# Reading the interface of a minibinder for dihydrofolate reductase

The target, a bacterial dihydrofolate reductase: MTKPRLVIISAVARNGVIGRDGDMPWKLSTDLKRFKAMTLGKPVIVGRKTLDSFGGRPLPGRPHVVVTRRGDFHCEGVDVATSLDEAIEIAGRKAAEVGAEEIYVLGGGEIYAEAIKIADLLRITHVETEIADGDTFFPAIDPDVFEKIEETVVPAGEKDNYPTRFVSYRRRDATN

The starting design, a 69-residue minibinder: SEEERERRLREMVAKLARKFPEEFRKFLESVPKGVSEEEFRERLFNFLADLLDEKGLFSKMTVLVDLMI

Computed backbone of the complex, before any changes:
């Protein structure tokens, strides 16, 4: 039995911004529909601030593992981990229970910075704008570590502020 | 579940209606009589999405799409 792939999913501006003041600086309904479709039925790993952005409750239909070191954190219906490694272990068990072959990392920035070091796959929405006042950033995607394997140009739909490119990256084999 | 999604949607709508009663009143007045449930739902989604955008509540958009789409 192979362990599930660790997948990072994020929307990132041209200048690396993923958030500002605990929120995202765009409306991308098309991307959110894709996000739901990709993650439904699969375990997700989130930081506490990202869970707060969901209204402090897990999104339906997905086991949530929340990474936090805060001892005063409580949330019904989620599992709690104090590290990314622990979260991956918990999410891996959840994935096995439901037959999922992937577990998703949803952020925020601190979680992304740790997870990119070990993630198997990145599914990145490149938002075609620069955000001047960002305070949270996605880590650099090193082309020596990750290779682009798919790219889709996504025009801005009626409820999208910006056009995007949806790009999947796969971790390169280190022993080649 | 579908039941959980419906419950959460009703809660979200009720909260927003209490916060923004005038906007909801105008929305409801704008809906033609006799529209199908599908058309009403589409109009409601568009209204809520625009309201969240107008009020700078961007993070709630994730939840809205998740519950309605």
């Amino acid at each position: 039995m192979t362990k599930p792939r660790l997948v990072i999913i994020s929307a990132v501006a041209r200048n690396g911004v993923i958030g500002r003041d605990g929120d995202m600086p765009w409306k991308l309904s098309t991307d959110l529909k894709r996000f739901k479709a990709m993650t439904l039925g699969k375990p997700v790993i989130v930081g506490r601030k990202t869970l707060d952005s969901f209204g402090g409750r897990p999104l339906p239909g997905r086991p949530h593992v929340v990474v936090t070191r805060r001892g005063d954190f409580h949330c019904e219906g989620v599992d709690v981990a104090t590290s990314l490694d622990e979260a991956i272990e918990i999410a891996g068990r959840k994935a096995a229970e439901v037959g999922a072959e992937e577990i998703y990392v949803l952020g925020g920035g601190e979680i992304y910075a740790e997870a990119i070091k070990i993630a198997d796959l990145l599914r990145i929405t490149h938002v075609e704008t620069e955000i001047a006042d960002g305070d949270t950033f996605f880590p650099a995607i090193d082309p020596d570590v990750f290779e682009k394997i798919e790219e889709t140009v996504v025009p801005a739909g009626e409820k999208d502020n910006y056009p995007t490119r949806f790009v999947s990256y796969r971790r390169r084999d280190a022993t080649n | 579940s579908e039941e959980e999604r419906e419950r959460r949607l009703r809660e979200m709508v009720a909260k927003l209606a209490r916060k923004f009663p005038e906007e909801f009143r105008k929305f409801l007045e704008s809906v033609p009589k006799g529209v199908s449930e599908e058309e009403f739902r589409e109009r409601l989604f568009n209204f809520l999405a625009d309201l969240l955008d107008e009020k700078g509540l961007f993070s709630k958009m994730t939840v809205l799409v998740d519950l309605m789409i």

The binder's fourth helix lies across target residues M24, W26, L32, F54, L59 and P60, a hydrophobic surface with D23 at one end and K33, K36 and R62 at the other. Binder helix 1 meets the target loop from R57 to P60, while helix 3 faces target K27 and K159.

All structures here are predicted, and each verdict on binding is computed from those models rather than measured. Every variant is built on the best design so far, called the template, and compared with it.

## Helix 4 and its flanking contacts

Problem: Does E11->Q/S59->Y/M61->Q/D66->W improve complementarity with the target?

Solution: No, predicted binding worsens greatly. The variant cannot be placed reliably on the target, so its contacts are unknown. In the template, binder E11 and D66 form salt bridges with target R57 and R62, and binder M61 rests against target K27 and L32. Removing these charges while adding bulky rings may disrupt the fit.

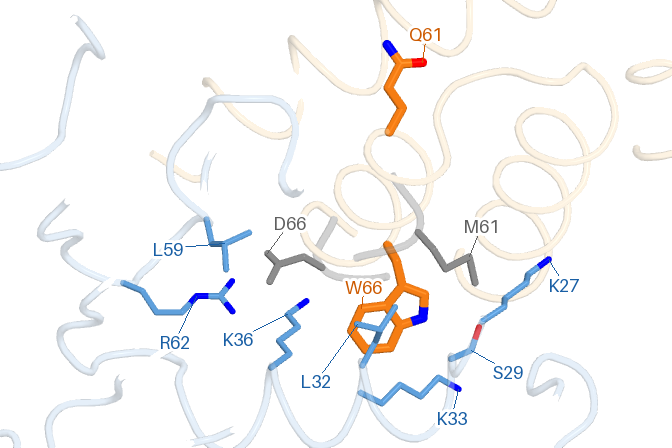
D66->W and M61->Q near target K27, L32, K36 and R62, with old side chains in gray, new ones in orange and target residues in blue. In every panel, a dashed line is a polar contact in that particular model; the discussion ignores those that don't recur across predictions.

Problem: True or false: R8->Y/A49->Y/F58->V would cost the binder some of its binding.

Solution: False; it is predicted to gain binding and becomes the template. Binder Y8 removes a positive charge beside target R57, lies against R57 and P60, and hydrogen bonds to the backbone of F54 instead of P58. Binder Y49 adds hydrogen bonds to the backbone of target S29 and K159. These gains may outweigh the contacts lost between binder position 58 and target W26, and between binder N46 and target K159.

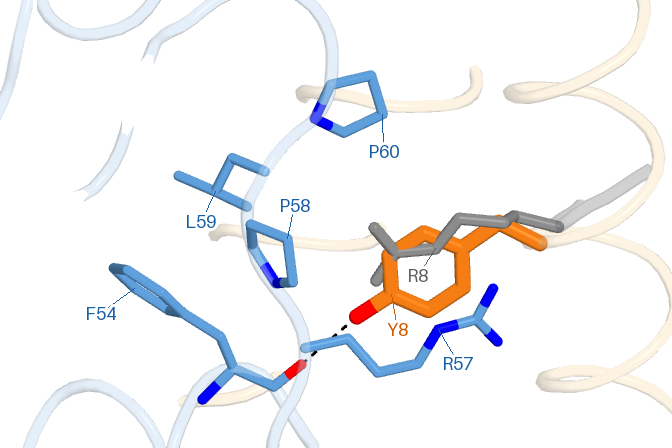
R8->Y beside target F54, R57, P58 and P60.

Problem: Is the I69->V variant going to bind the target worse?

Solution: No, about equally in the prediction, and the template keeps I69. Both side chains touch target K33, so the extra carbon of isoleucine appears to matter little.

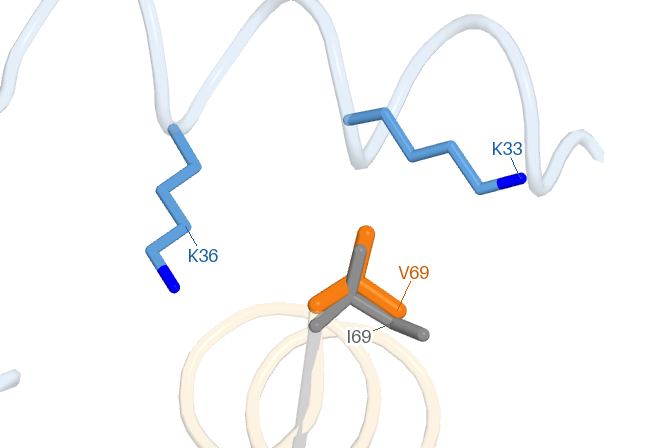
I69->V beside target K33 and K36.

Problem: Does R5->F/E11->Y/N46->D/S59->H make this binder stickier?

Solution: No, it is modelled as less sticky. Binder F5 reaches target K36 and L40, binder D46 pairs with target K159, and binder H59 adds a hydrogen bond to target D23. However, binder Y11 only leans on target R57, where glutamate makes a salt bridge. That loss may contribute; extra contacts alone do not ensure a better design.

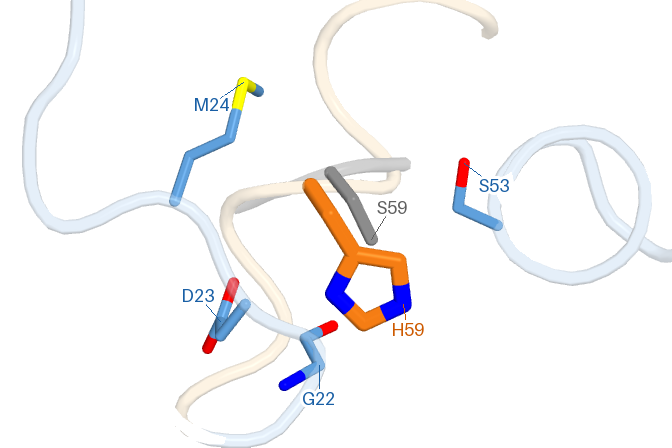
S59->H among target G22, D23, M24 and S53.

## Around the target's R57 loop

Problem: Does Y8->D/Y49->T/V63->F improve the fit at the interface?

Solution: No, computed binding worsens. Binder D8 gains a salt bridge with target R57, but the tyrosines' hydrogen bonds to the target backbone disappear. At binder position 63, phenylalanine contacts target R57 and P60 instead of F54, and binder L67 loses its contact with P60. The larger ring may be crowding this loop.

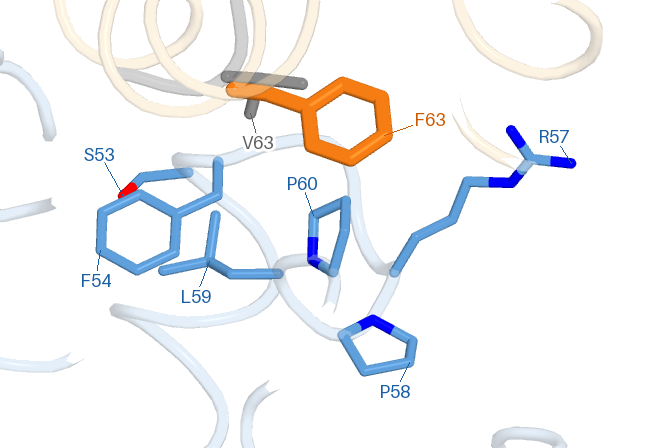
V63->F near target F54, R57 and P60.

Problem: True or false: Y8->F/E11->D/N46->T/D66->G would cost the binder some binding.

Solution: True, the predicted loss is large, and no dependable bound arrangement emerges. Glycine cannot reproduce the salt bridge from binder D66 to target R62, and it tends to destabilize helices. Binder F8 also lacks the hydroxyl that bonds to the backbone of target F54. Either could contribute.

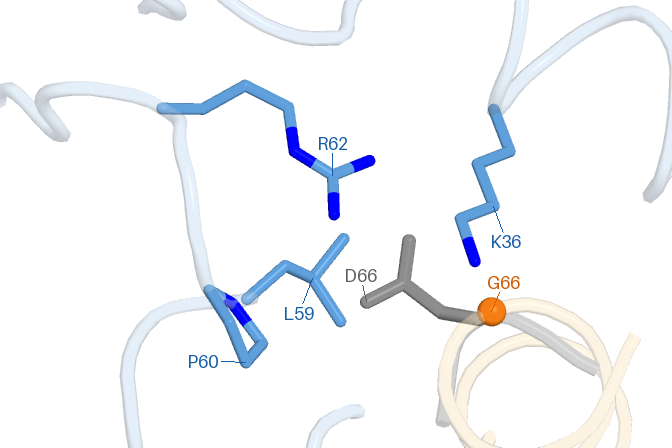
D66->G, with the variant laid onto the template's pose, near target K36, L59, P60 and R62.

Problem: Is the Y8->F/E11->Y/S59->Y/L67->V variant going to bind worse?

Solution: Yes, it is expected to bind worse. Binder Y59 spreads over target G22, D23, M24 and S53, and binder V67 still reaches target P60. Yet helix 1 loses its hydrogen bond to target F54 and its salt bridge with R57, while binder T62 parts from F54. The added aromatic surface apparently does not compensate.

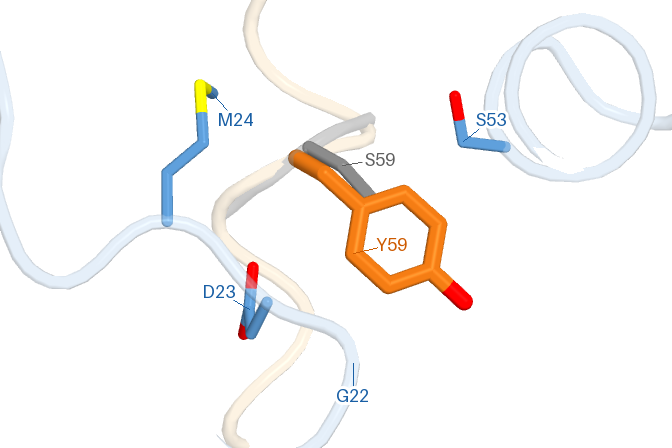
S59->Y among target G22, D23, M24 and S53.

## The target's K27 and neighboring helix

Problem: Does E11->K/D53->F/L57->R make the binder stickier to the target?

Solution: No, less sticky by prediction. Binder K11 puts a positive charge beside target R57. Binder F53 lies against target W26 and K27 but gives up the salt bridge to K27, which binder D50 takes over. The new arginine at binder position 57 only grazes target D23, as leucine does. Making the binder more positive probably suits this basic surface poorly.

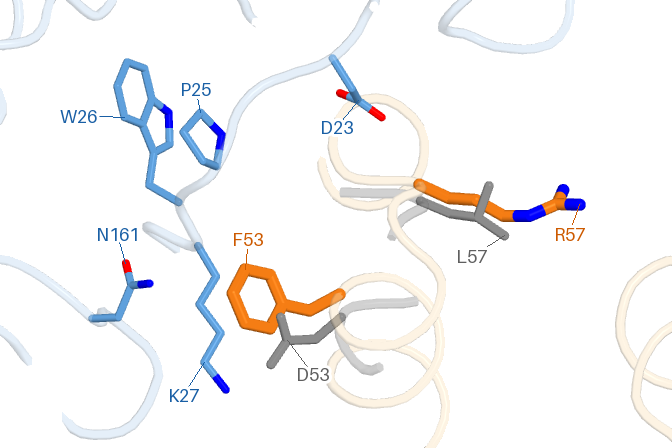
D53->F and L57->R near target D23, W26, K27 and N161.

Problem: Does Y8->R/Y49->S/V58->F/D66->E improve complementarity?

Solution: No, predicted binding falls sharply, leaving the binder's placement uncertain. Binder R8 and F58 both occur in the starting design, so suspicion falls on S49, E66 or the combination. Glutamate keeps the charge of binder D66, but its extra length may fit less well among target K36, L59 and R62.

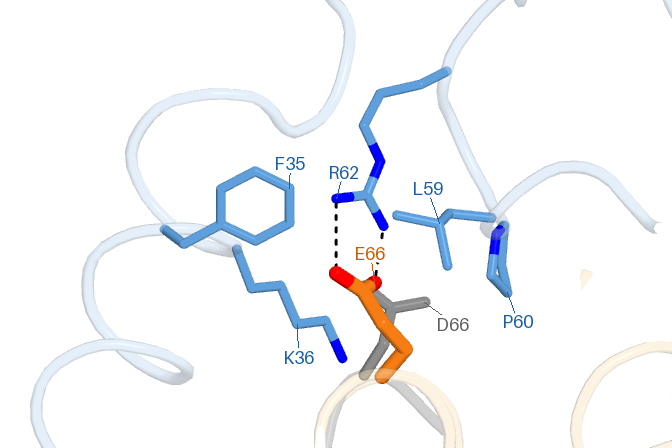
D66->E near target F35, K36, L59 and R62.

Problem: True or false: E11->D/N46->S/M61->F/V65->E would weaken the binder's hold.

Solution: True, much of the predicted binding is lost, and the modelled complex is too uncertain to read. In the template, binder V65 sits against target L32 and K33, and binder M61 against target K27. A carboxylate beside that leucine, or a rigid ring replacing flexible methionine, could upset the packing.

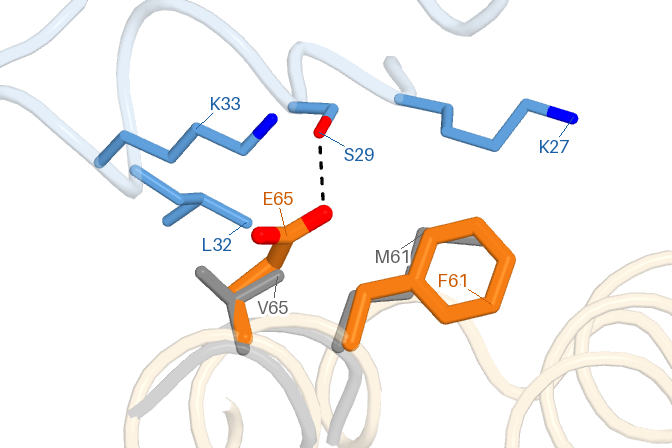
V65->E and M61->F beside target K27, S29, L32 and K33.

## Helix 1 against target R57 and P60

Problem: Is the E11->D variant going to bind the target worse?

Solution: No, computed binding is about equal, and the template keeps E11. The shorter acid still forms the salt bridge with target R57, suggesting that charge matters more than length here. It also makes E11->D an unlikely sole cause of the losses in earlier variants containing it.

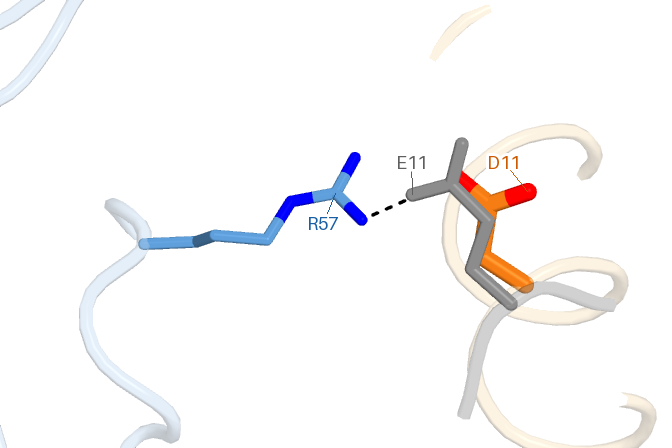
E11->D beside target R57.

Problem: Does R5->L/Y8->G/E11->K make this binder stickier?

Solution: No, it is predicted to be less sticky. Binder L5 keeps contact with target P60 and removes a positive charge near K36 and R62. But binder G8 makes no lasting contact, binder K11 faces the like charge of target R57, and binder L67 leaves target P60. A looser hold on this loop is the likely explanation.

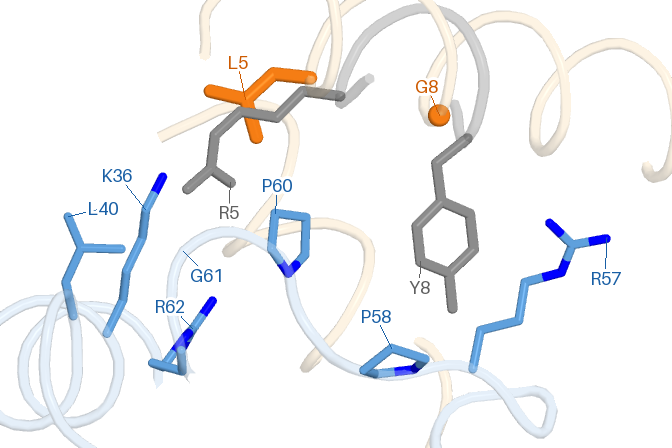
R5->L and Y8->G near target K36, R57, P60 and R62.

## The target's K159 and D23 loops

Problem: Does Y8->Q/Y49->E/S59->L/K60->L give a more complementary interface?

Solution: No, modelled binding is far worse, with no trustworthy placement on the target. The variant removes the tyrosines that hydrogen bond to the backbone of target F54, S29 and K159. It also puts leucines at polar binder positions near target D23 and D52. Either change could be costly, but their effects cannot be separated.

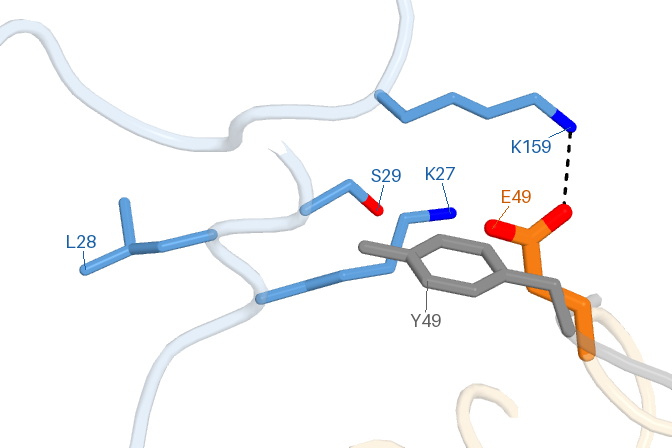
Y49->E near target K27, S29 and K159.

Problem: True or false: F45->S/Y49->Q/D50->E/S59->W would cost some binding.

Solution: True, predicted binding drops steeply, and the new contacts cannot be established. Binder F45 has no persistent target contact in the template, so serine there may instead weaken the binder's own fold. Tryptophan may also be too bulky beside target D23, and the tyrosine ring against target S29 and K159 is gone.

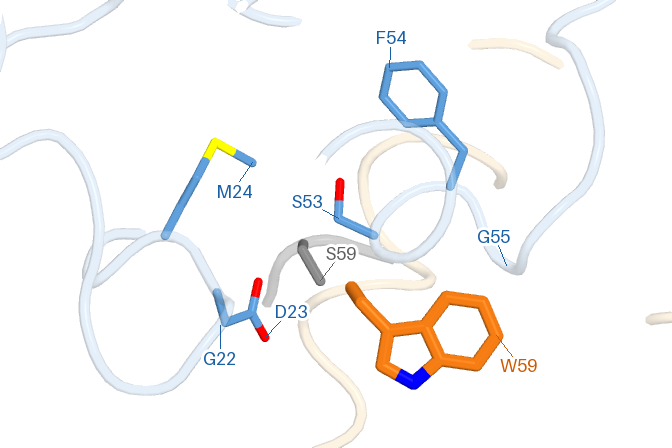
S59->W near target D23, M24, S53 and F54.

## Along helix 4 and the binder's tail

Problem: Is the I69->F variant going to bind worse?

Solution: No, it is predicted to bind better and becomes the template. Binder F69 touches target K33, as isoleucine does, and elsewhere binder N46 regains contact with target K159. The gain belongs to this single mutation, though the contacts do not fully explain it. A broad ring may cover the hydrocarbon part of target K33 better than isoleucine or valine.

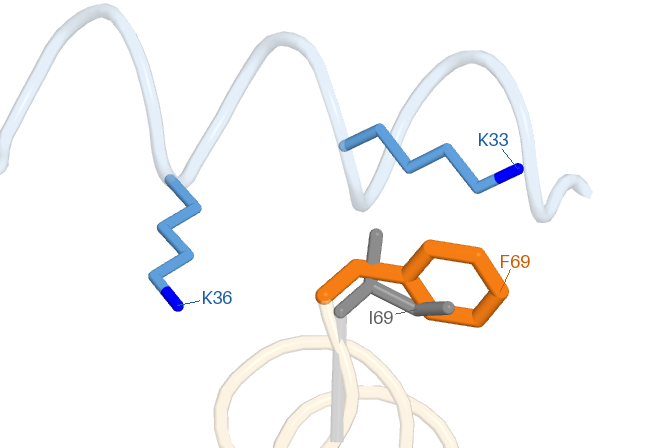
I69->F beside target K33 and K36.

Problem: Does Y49->S/T62->I/D66->E make the binder stickier?

Solution: No, less sticky in the model. Binder E66 keeps the salt bridge with target R62 but loses contact with L59, which binder I62 now reaches. Binder S49 hydrogen bonds to target K27 instead of S29 and K159, and binder D50 replaces D53 as the charge partner of K27. Binder Y8 also loses its bond to target F54, suggesting that the disturbance spreads across the interface.

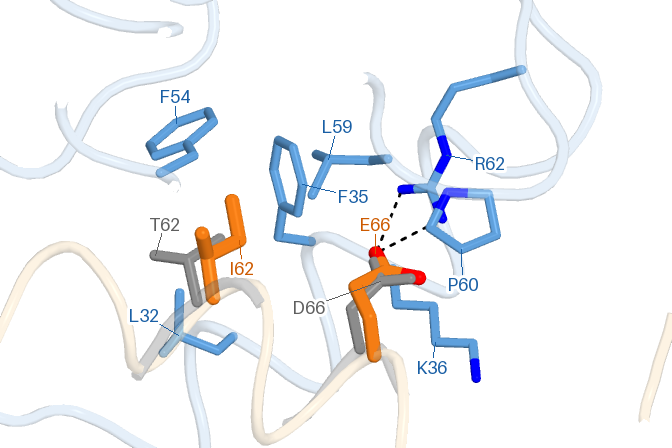
D66->E and T62->I among target L32, F35, K36, F54, L59 and R62.

Problem: Does N46->Q/M61->V/D66->E improve complementarity with the target?

Solution: No, expected binding is much worse, and no reliable complex is predicted. Each mutation looks mild, but valine is shorter and less suited to helices than the methionine that reaches target K27. Binder E66 again accompanies a loss, hinting that length matters at this position as well as charge.

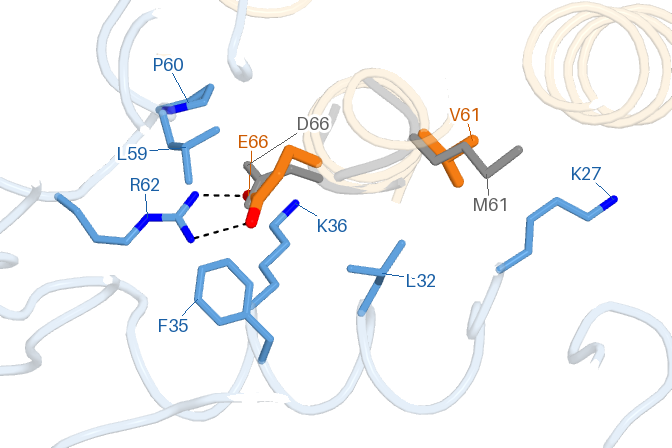
D66->E and M61->V near target K27, L32, K36, L59 and R62.

Problem: True or false: Y8->R/Y49->A/V58->N/V63->I would cost the binder some of its binding.

Solution: False; it gains predicted binding and becomes the template. Binder N58 lies against target M24, W26 and K27 and hydrogen bonds to the backbone of W26. Binder I63 keeps contact with target F54 and extends to L59. Despite the nearby like charge, binder R8 bonds to the backbone of target F54, R57 and P58. Binder A49 gives up tyrosine's hydrogen bonds, but binder D50 gains a salt bridge with target K27, and binder D53 a hydrogen bond to target N161. No single mutation can claim the gain.

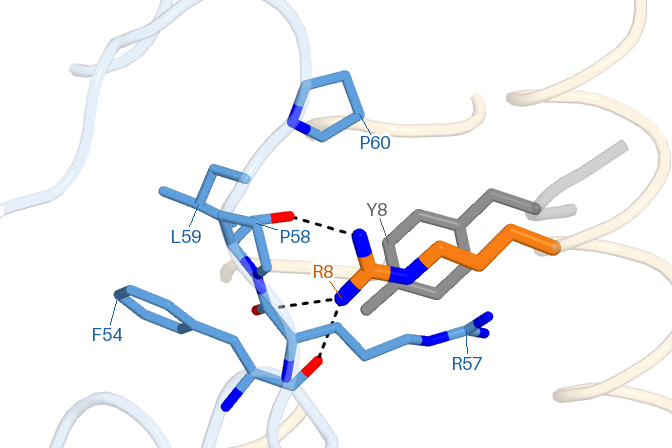
Y8->R beside target F54, R57, P58 and P60.

## The interface as a whole

This last template is the best design, with far better predicted binding than the start. Positions 8 and 49 are back to their starting residues, leaving a net change of F58->N/V63->I/I69->F.

Its sequence: SEEERERRLREMVAKLARKFPEEFRKFLESVPKGVSEEEFRERLFNFLADLLDEKGLNSKMTILVDLMF

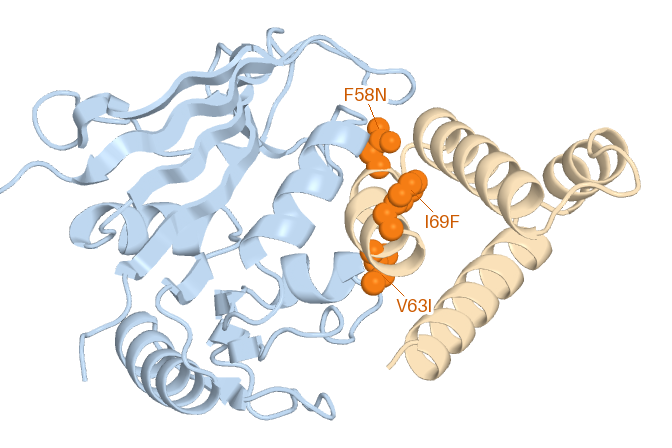
The whole complex, with the target pale blue, the binder pale orange and the side chains from F58->N/V63->I/I69->F as orange spheres.

The predictions favor an interface carried by binder helix 4, with modestly sized T62, I63 and V65 covering target L32, F35, F54 and L59, and flexible M61 against target K27. At one end, they favor small polar side chains, binder N58 and S59, bonding to target D23 and the W26 backbone. At the other, they favor binder D66 paired with target R62 and aromatic F69 against target K33.

Around that helix, the predictions favor acids at binder positions 11, 50 and 53, facing target R57, K159 and K27. Either glutamate or aspartate serves at 11. Binder position 8 suits a side chain that can hydrogen bond to the target backbone, such as arginine or tyrosine.

The predictions disfavor replacing binder D66 or M61, enlarging S59, or placing lysine at 11, phenylalanine at 63 or an acid at 65. Each of these cautions comes from variants with several mutations, so it is less certain than the single-mutation comparisons at positions 11 and 69.